# Mutating a minibinder against DNA polymerase III subunit gamma/tau

A phenylalanine projects from a helix near the C-terminal end of the target, offering a binder a broad, nonpolar ring. The target is DNA polymerase III subunit gamma/tau from Weeksellaceae, possibly just one domain of it, and the starting design was a helical minibinder of 83 residues. All structures and binding effects described here were predicted by computation, and none was measured.

Target sequence: MKQEIESASQELPAQHFSDTDLQNEWAVFLSELKTEDVVIFSAIQNFRLGKKDEETVEVLYPSEAARSEFEKVQNRFFNHFKTKVNNQKVKTEFRMEAALRKEVVTTRKKFEKFAEINPLLKDLHELMQFDLS

Starting binder sequence: SKSLLEIMLEIIKDLIKKSPENAPLYKKFYVGTKKIMSSGNPREAIEEVKKSLTEEEYRRFKVFFLYVFFEGMEIKIELDANN

Modelled complex:
Amino acid sequence: MKQEIESASQELPAQHFSDTDLQNEWAVFLSELKTEDVVIFSAIQNFRLGKKDEETVEVLYPSEAARSEFEKVQNRFFNHFKTKVNNQKVKTEFRMEAALRKEVVTTRKKFEKFAEINPLLKDLHELMQFDLS
Amino acid sequence: SKSLLEIMLEIIKDLIKKSPENAPLYKKFYVGTKKIMSSGNPREAIEEVKKSLTEEEYRRFKVFFLYVFFEGMEIKIELDANN
């Protein structure tokens, strides 16, 4: 292996970033998505991102369907994040976390609340089969 | 007083305005939402909406519709509480 390739690789920026940096950029990204694509926003708003180490961001997700929606936009987020924090060595690790399903039952709770107030919602669910998970 | 449907359609118009990239799709969703909510035969209206959309578009429509329905319900409840 040539030393020139390794020397150029050692010049790639790998600045420290904080978990706070990550959370701030994630919140901004979600706020932009809410106005741009409510379907993707709804799928990923409860993902949990965390700094695992100096080169790794961990992404916790509740389901494979939600992860599939994130794949449509993940390069946009991570390319922006790596540039913003000046660290091009950041890697992503995905892990499904069953506990997040309990945190994302807000849709089912809202459905139950509003269906009691407006019975049409239950009738529509029987016909359309909303995803309440 | 405003009906839930009127509130929902206003929400969709705002989403269309804020997202040029999704505006063509959201215009289809506007039409579908109006058809379903104003129909005396929701089953037939839903079948017509399914025919007007691809399978992927319909999957996204269901998520969109539910989101708009919930946002509309919150606004409707607040408006009614102030009367």

That phenylalanine, target F114, belonged to a hydrophobic surface that included F111, L121, L124, M128 and F130. The binder's long fourth helix lay along this surface and also reached target V38, V39 and the charged E69 and K72. The turn between the binder's first two helices met target E36.

Each mutant was made from the baseline, meaning the best design up to that point, and compared with it. Mutations always refer to the binder.

## L4→A/I46→V/F70→W

Predicted binding was weaker with L4→A/I46→V/F70→W. Binder F70 had nestled against target T107, K110, F111 and F114, and the bulkier tryptophan lost F111. V46 kept the isoleucine's contacts with target L127 and M128, while A4 gave up only a faint touch on target N118. A poorer fit at position 70 is plausible, though it was not tested separately.

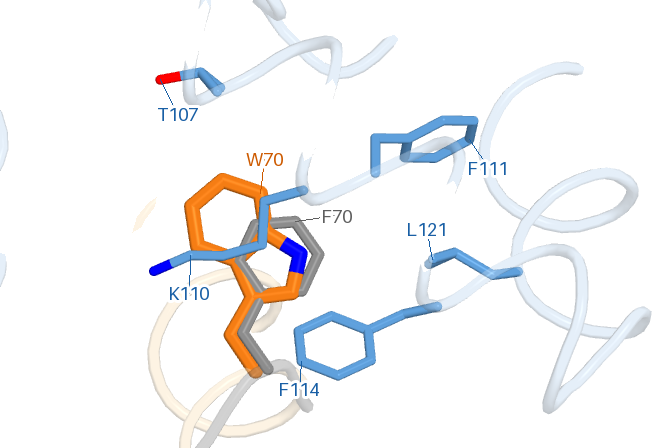
F70→W beside target T107, K110, F111, F114 and L121, with the old side chain gray, the new one orange and target residues blue. Only one of the repeated predictions is pictured each time, with dashes for its possible hydrogen bonds; the text counts only contacts that most of the models share.

## I36→L/Y58→F/F65→R

I36→L/Y58→F/F65→R underperformed in silico. Binder F65 had rested on target L124, M128 and F130, but arginine retained only M128. Binder L36 drew back from that methionine as F58 moved closer. Placing a charge among nonpolar side chains is usually costly and may explain the decline, although the other mutations could have contributed.

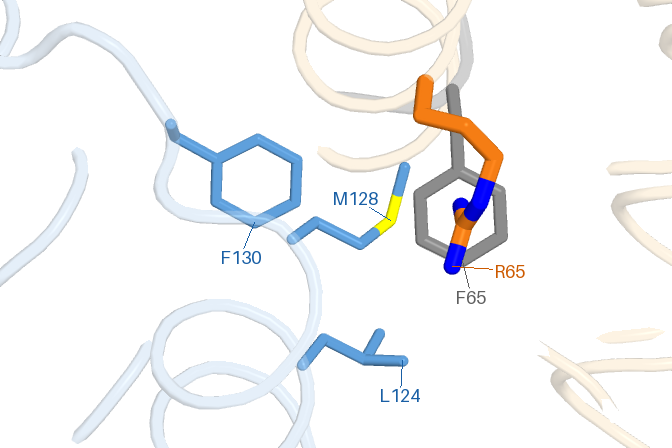
F65→R with target L124, M128 and F130.

## L4→S/K18→Q/E74→M

The predicted effect of L4→S/K18→Q/E74→M was about neutral, and the baseline stayed. Binder Q18 leaned on target T35 as lysine had, and M74 took over the glutamate's contact with target F114. S4 had no lasting partner. Neither removed charge appeared essential in this combination.

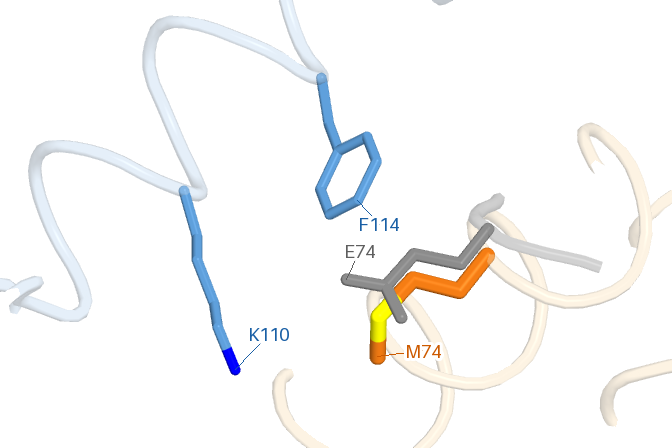
E74→M near target K110 and F114.

## K62→R

K62→R left predicted binding essentially unchanged. The binder's lysine, on helix 4, had hydrogen-bonded to the backbone of target M128 and Q129. Arginine kept the Q129 bond and still lay against M128, so another long hydrogen-bond donor seemed an adequate substitute.

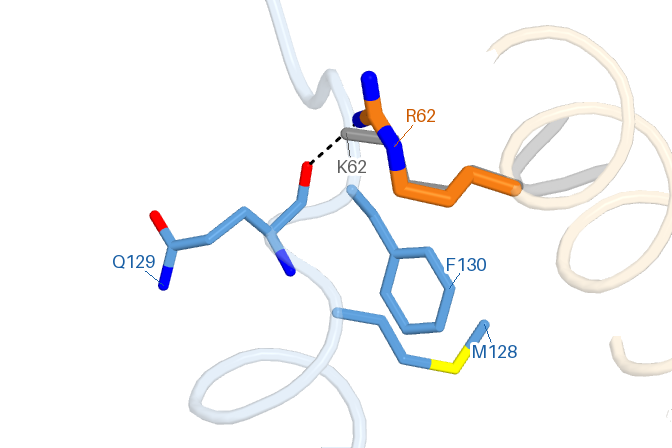
K62→R alongside target M128, Q129 and F130.

## N22→Y/I46→V/K62→Q

By the score, N22→Y/I46→V/K62→Q was level with the baseline. Binder Q62 preserved the bonds to the backbone of target M128 and Q129 without carrying a charge. At the start of helix 2, Y22 traded a hydrogen bond to the target E36 backbone for packing against E36 and D37. V46 again held the same partners as isoleucine.

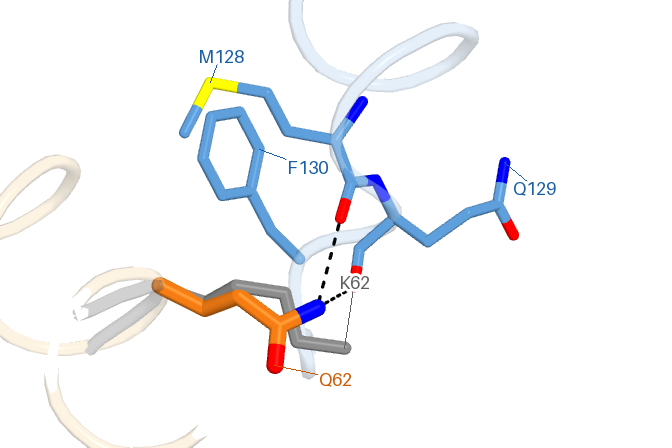
K62→Q next to target M128, Q129 and F130.

## N41→D/K62→R/E74→D

N41→D/K62→R/E74→D had no clear predicted effect. Binder loop position 41 had no regular target partner before or after, and R62 behaved as it had alone. The shorter D74 merely grazed target K110 and F114, suggesting that the glutamate's packing on F114 was worth little.

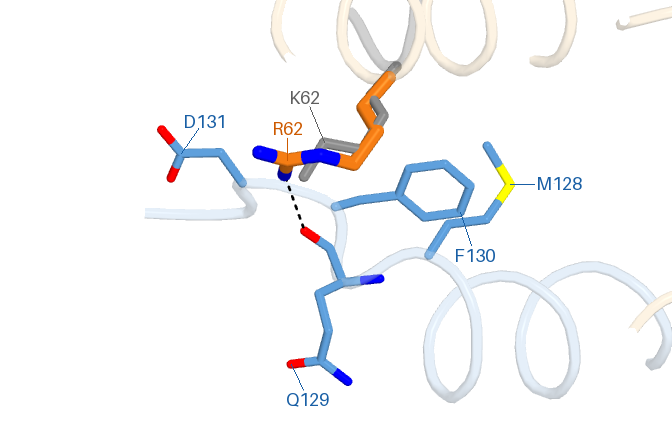
K62→R with target M128, Q129, F130 and D131.

## I46→Y/L66→Y/Y67→W

I46→Y/L66→Y/Y67→W was inferior by the score. Binder Y66 left target F130 for L121 and a hydrogen bond to H125, W67 spread from target V38 onto K34 and F41, and Y46 stayed on target L127 and M128. Meanwhile the salt bridge from binder E56 to target K72 disappeared, as did the bond from binder K62 to the target M128 backbone. Together, the larger rings may have nudged helix 4 out of place.

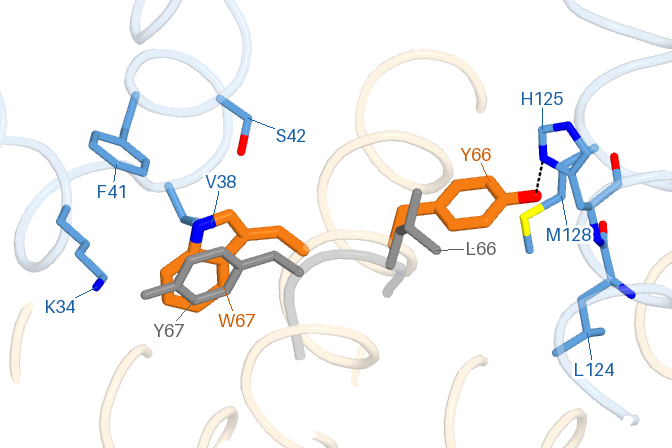
L66→Y and Y67→W among target K34, V38, F41, S42, L124, H125 and M128.

## F70→Y

F70→Y performed much like the baseline in silico. The binder's ring kept its place against target T107, K110, F111 and F114, and the new hydroxyl bonded to the backbone of T107 and F111. A hydroxyl must shed water to enter an interface, which may have cancelled the value of those bonds.

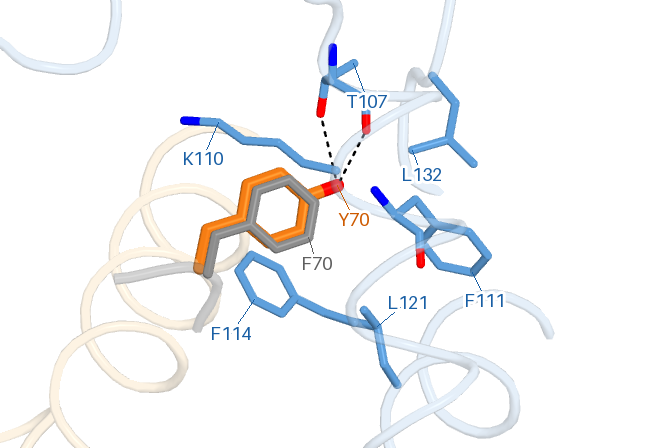
F70→Y amid target T107, K110, F111, F114, L121 and L132.

## Y67→F/F69→L/M73→R

The predicted effect of Y67→F/F69→L/M73→R was negative. Binder M73 had covered target F114, I117 and N118, whereas arginine reached only F114, and binder E74 and I77 both slipped off that ring. F67 added target K34 and F41, and L69 added target F114. Disturbed packing toward the end of helix 4 is a reasonable explanation, but no single mutation could be blamed.

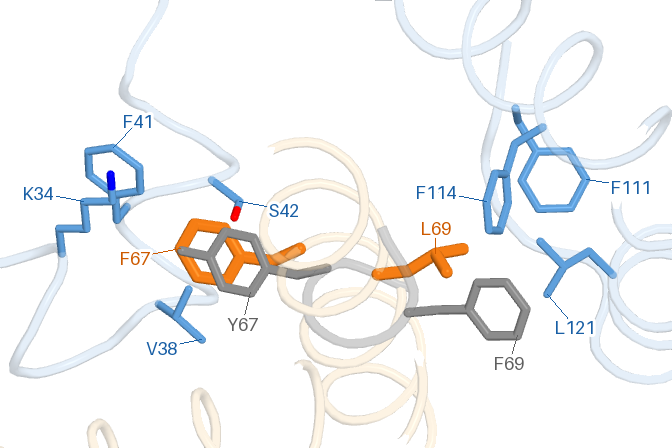
Y67→F and F69→L with target K34, V38, F41, S42, F111, F114 and L121.

## K2→P/K62→R/G72→A

Predicted binding held steady with K2→P/K62→R/G72→A. Binder positions 2 and 72 stayed clear of the target, and R62 repeated its earlier contacts. Alanine generally suits a helix better than glycine, but no benefit showed here.

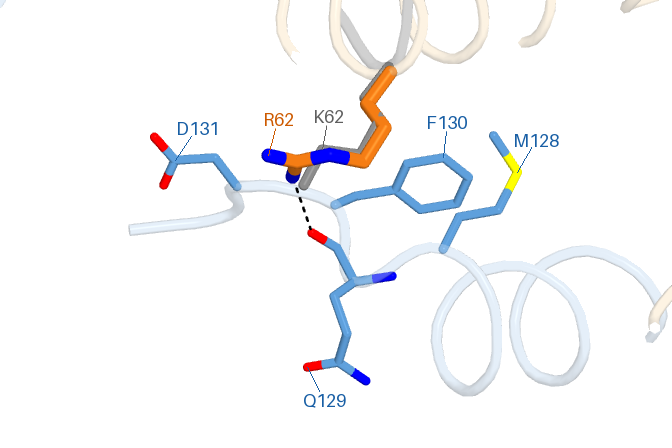
K62→R beside target M128, Q129, F130 and D131.

## E74→F

E74→F made little difference to the score. A ring on the binder might be expected to stack with target F114, yet this one only brushed it. Like methionine and aspartate before it, phenylalanine suggested that position 74 sat at a tolerant edge of the interface.

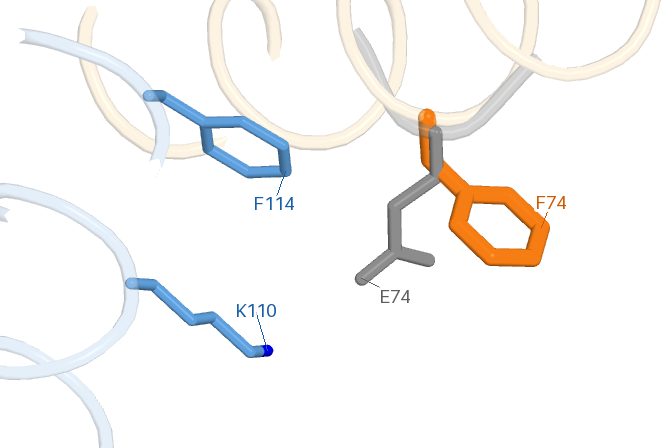
E74→F close to target K110 and F114.

## P20→K/E21→V/F69→W

P20→K/E21→V/F69→W outperformed the baseline by a wide margin in silico and replaced it, carrying all three mutations forward. Binder F69 had touched target L121, and tryptophan extended to N118, L120 and L124 as well. Binder L15 also settled on target T35.

Binder loop positions 20 and 21 made no persistent target contact before or after. Still, removing proline frees a backbone NH, and removing glutamate takes a negative charge away from the vicinity of target E36 and D37. This mutant alone could not separate such effects from the added packing.

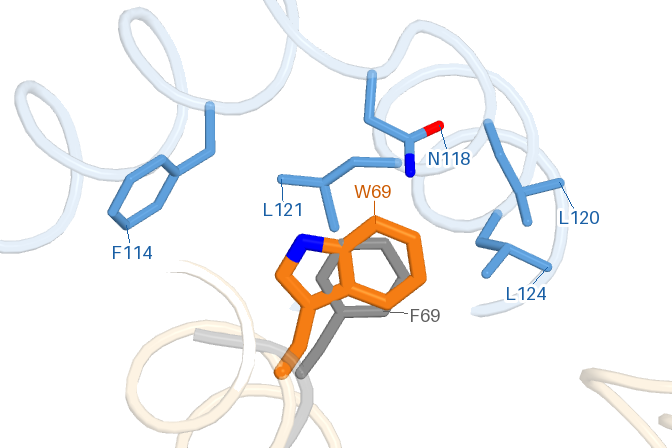
F69→W against target F114, N118, L120, L121 and L124.

## Y67→I

Predicted binding was stronger with Y67→I, which joined the baseline. The binder's isoleucine kept the tyrosine's contact with target V38 and added S42. Nearby, the backbone of binder N22 bonded to target E36, and binder Y26 bonded to the target T35 backbone. Some contacts were lost, including a salt bridge between binder E74 and target K110.

A compact, branched side chain may have let this region seat better. That would fit the earlier tryptophan and phenylalanine at position 67, both in mutants that declined, though neither was tested alone.

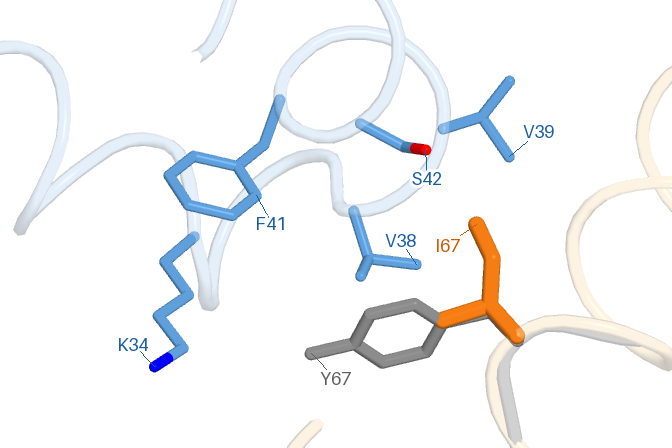
Y67→I with target K34, V38, V39, F41 and S42.

## K18→N/V21→L/R60→L

K18→N/V21→L/R60→L was far inferior by the score. Binder R60 had formed salt bridges with target D37 and E69 while lying on V39. Leucine could not pair with either acid and hardly reached the valine.

The binder's turn suffered too. In the baseline, S19 and the backbone of K20, V21 and N22 were by now hydrogen-bonded to target E36, and all these bonds vanished, although N18 still touched target T35. Both sets of losses probably mattered, in unknown proportions.

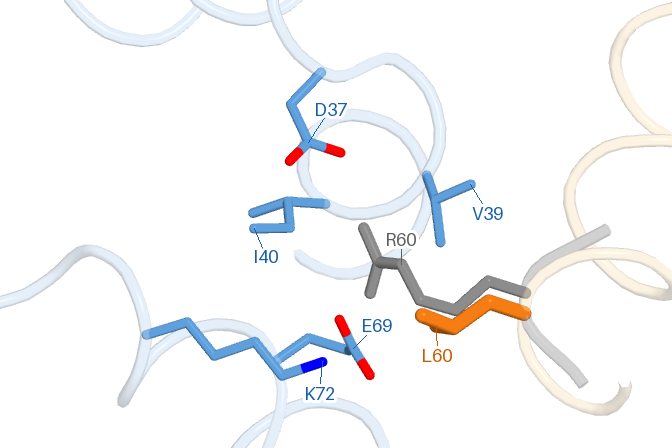
R60→L facing target D37, V39, I40, E69 and K72.

## N22→Q/R43→Q/E74→L

The baseline outperformed N22→Q/R43→Q/E74→L in silico. Binder N22 had hydrogen-bonded with target E36 and D37, but the longer glutamine only rested against D37. Binder Y26 also lost its bonds to the backbone of target T35 and E36. Q43 and L74 kept their contacts with target L127 and F114, respectively, making position 22 the likeliest cause.

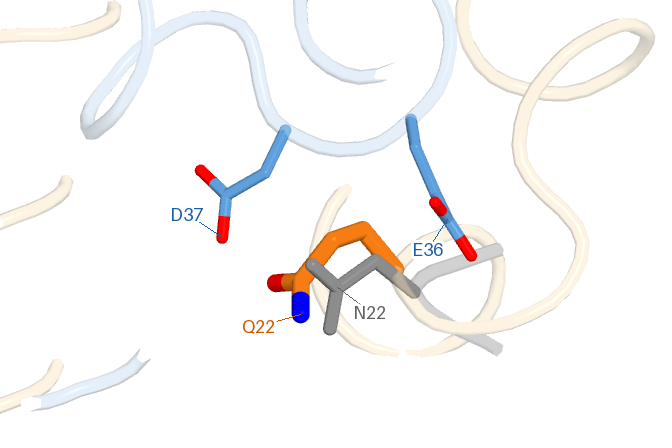
N22→Q near target E36 and D37.

## W69→F

The reversion W69→F was roughly neutral for predicted binding, and tryptophan was retained. In this baseline the binder's tryptophan touched target N118 and L121, while phenylalanine touched only L121. The larger ring therefore seemed dispensable, implying that the earlier large gain owed more to P20→K, E21→V or both.

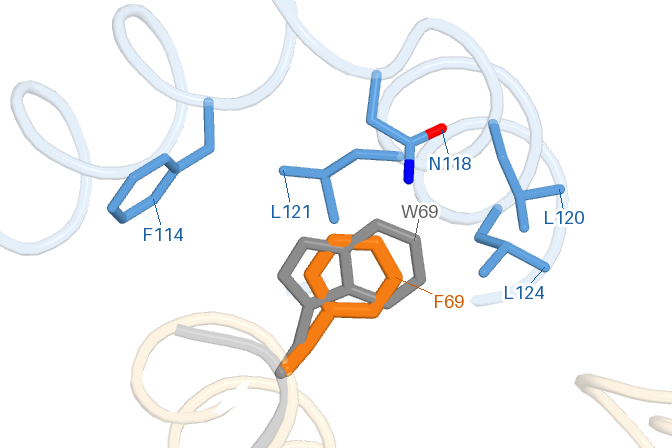
W69→F with target F114, N118, L120, L121 and L124.

## N22→R

N22→R weakened predicted binding. The binder's arginine formed a salt bridge with target D37, but the asparagine's hydrogen bonds were lost, along with the bond from binder Y26 to the D37 backbone. Precise geometry apparently counted for more than complementary charge. Tyrosine had been tolerated here, but in a combined mutant made before the fuller network around target E36 had formed.

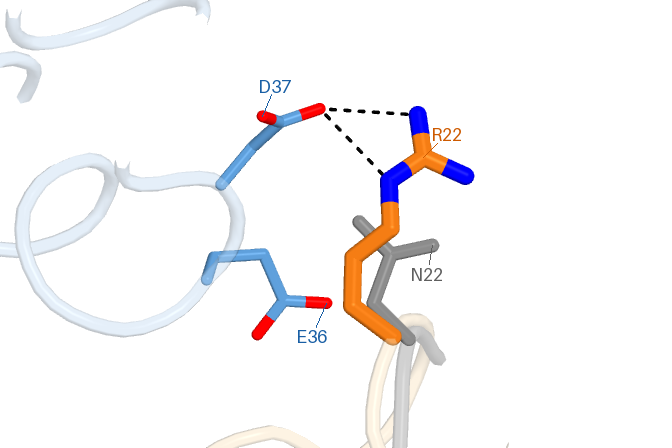
N22→R beside target E36 and D37.

## Y26→F

Y26→F had a negative predicted effect. The tyrosine on binder helix 2 had hydrogen-bonded to the backbone of target T35, E36, D37 and V38. Without the hydroxyl, the ring only skimmed this stretch. Because nothing else was mutated, the hydroxyl very likely served as an anchor, in contrast to the one added at binder position 70.

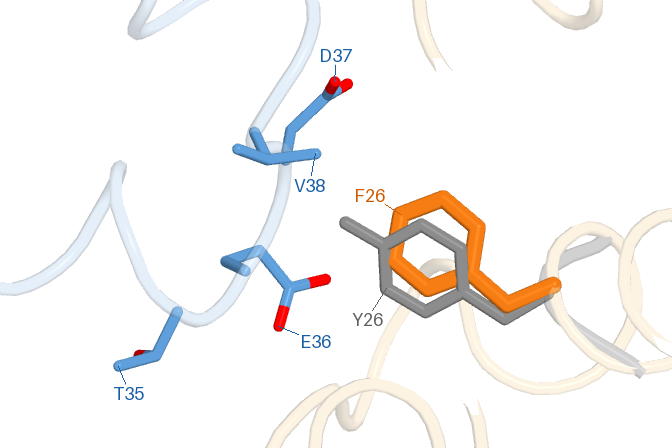
Y26→F along target T35, E36, D37 and V38.

## The final design and what the target wants

The best design overall carried P20→K/E21→V/Y67→I/F69→W. It was far superior to the start by the score, and its interface was modelled with confidence.

Final binder sequence: SKSLLEIMLEIIKDLIKKSKVNAPLYKKFYVGTKKIMSSGNPREAIEEVKKSLTEEEYRRFKVFFLIVWFEGMEIKIELDANN

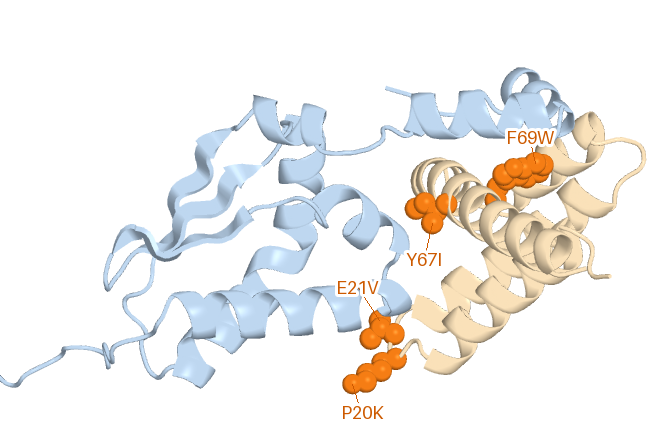
The final complex, with the target pale blue, the binder pale orange and side chains that differ from the start shown as orange spheres.

The predictions favored a close polar fit around target T35 to V38. On the binder, that meant a turn whose backbone could bond to target E36, a short amide at position 22 and the tyrosine hydroxyl at 26. Lysine and valine at 20 and 21 were preferred as a pair to proline and glutamate. Compact isoleucine at 67 suited target V38 and S42, and arginine at 60 appeared valuable opposite target D37 and E69, although it was never changed alone.

Along the target's hydrophobic surface, the predictions favored keeping binder F65, L66 and M73, with phenylalanine or tryptophan at 69 and phenylalanine or tyrosine at 70. Binder position 62 accepted several hydrogen-bond donors, and 74 was permissive. The clearest things to avoid were arginine at 22 and loss of the hydroxyl at 26. Evidence from combined mutants also argued against arginine at 65 or 73, tryptophan at 70, and crowding 66 and 67 with large rings.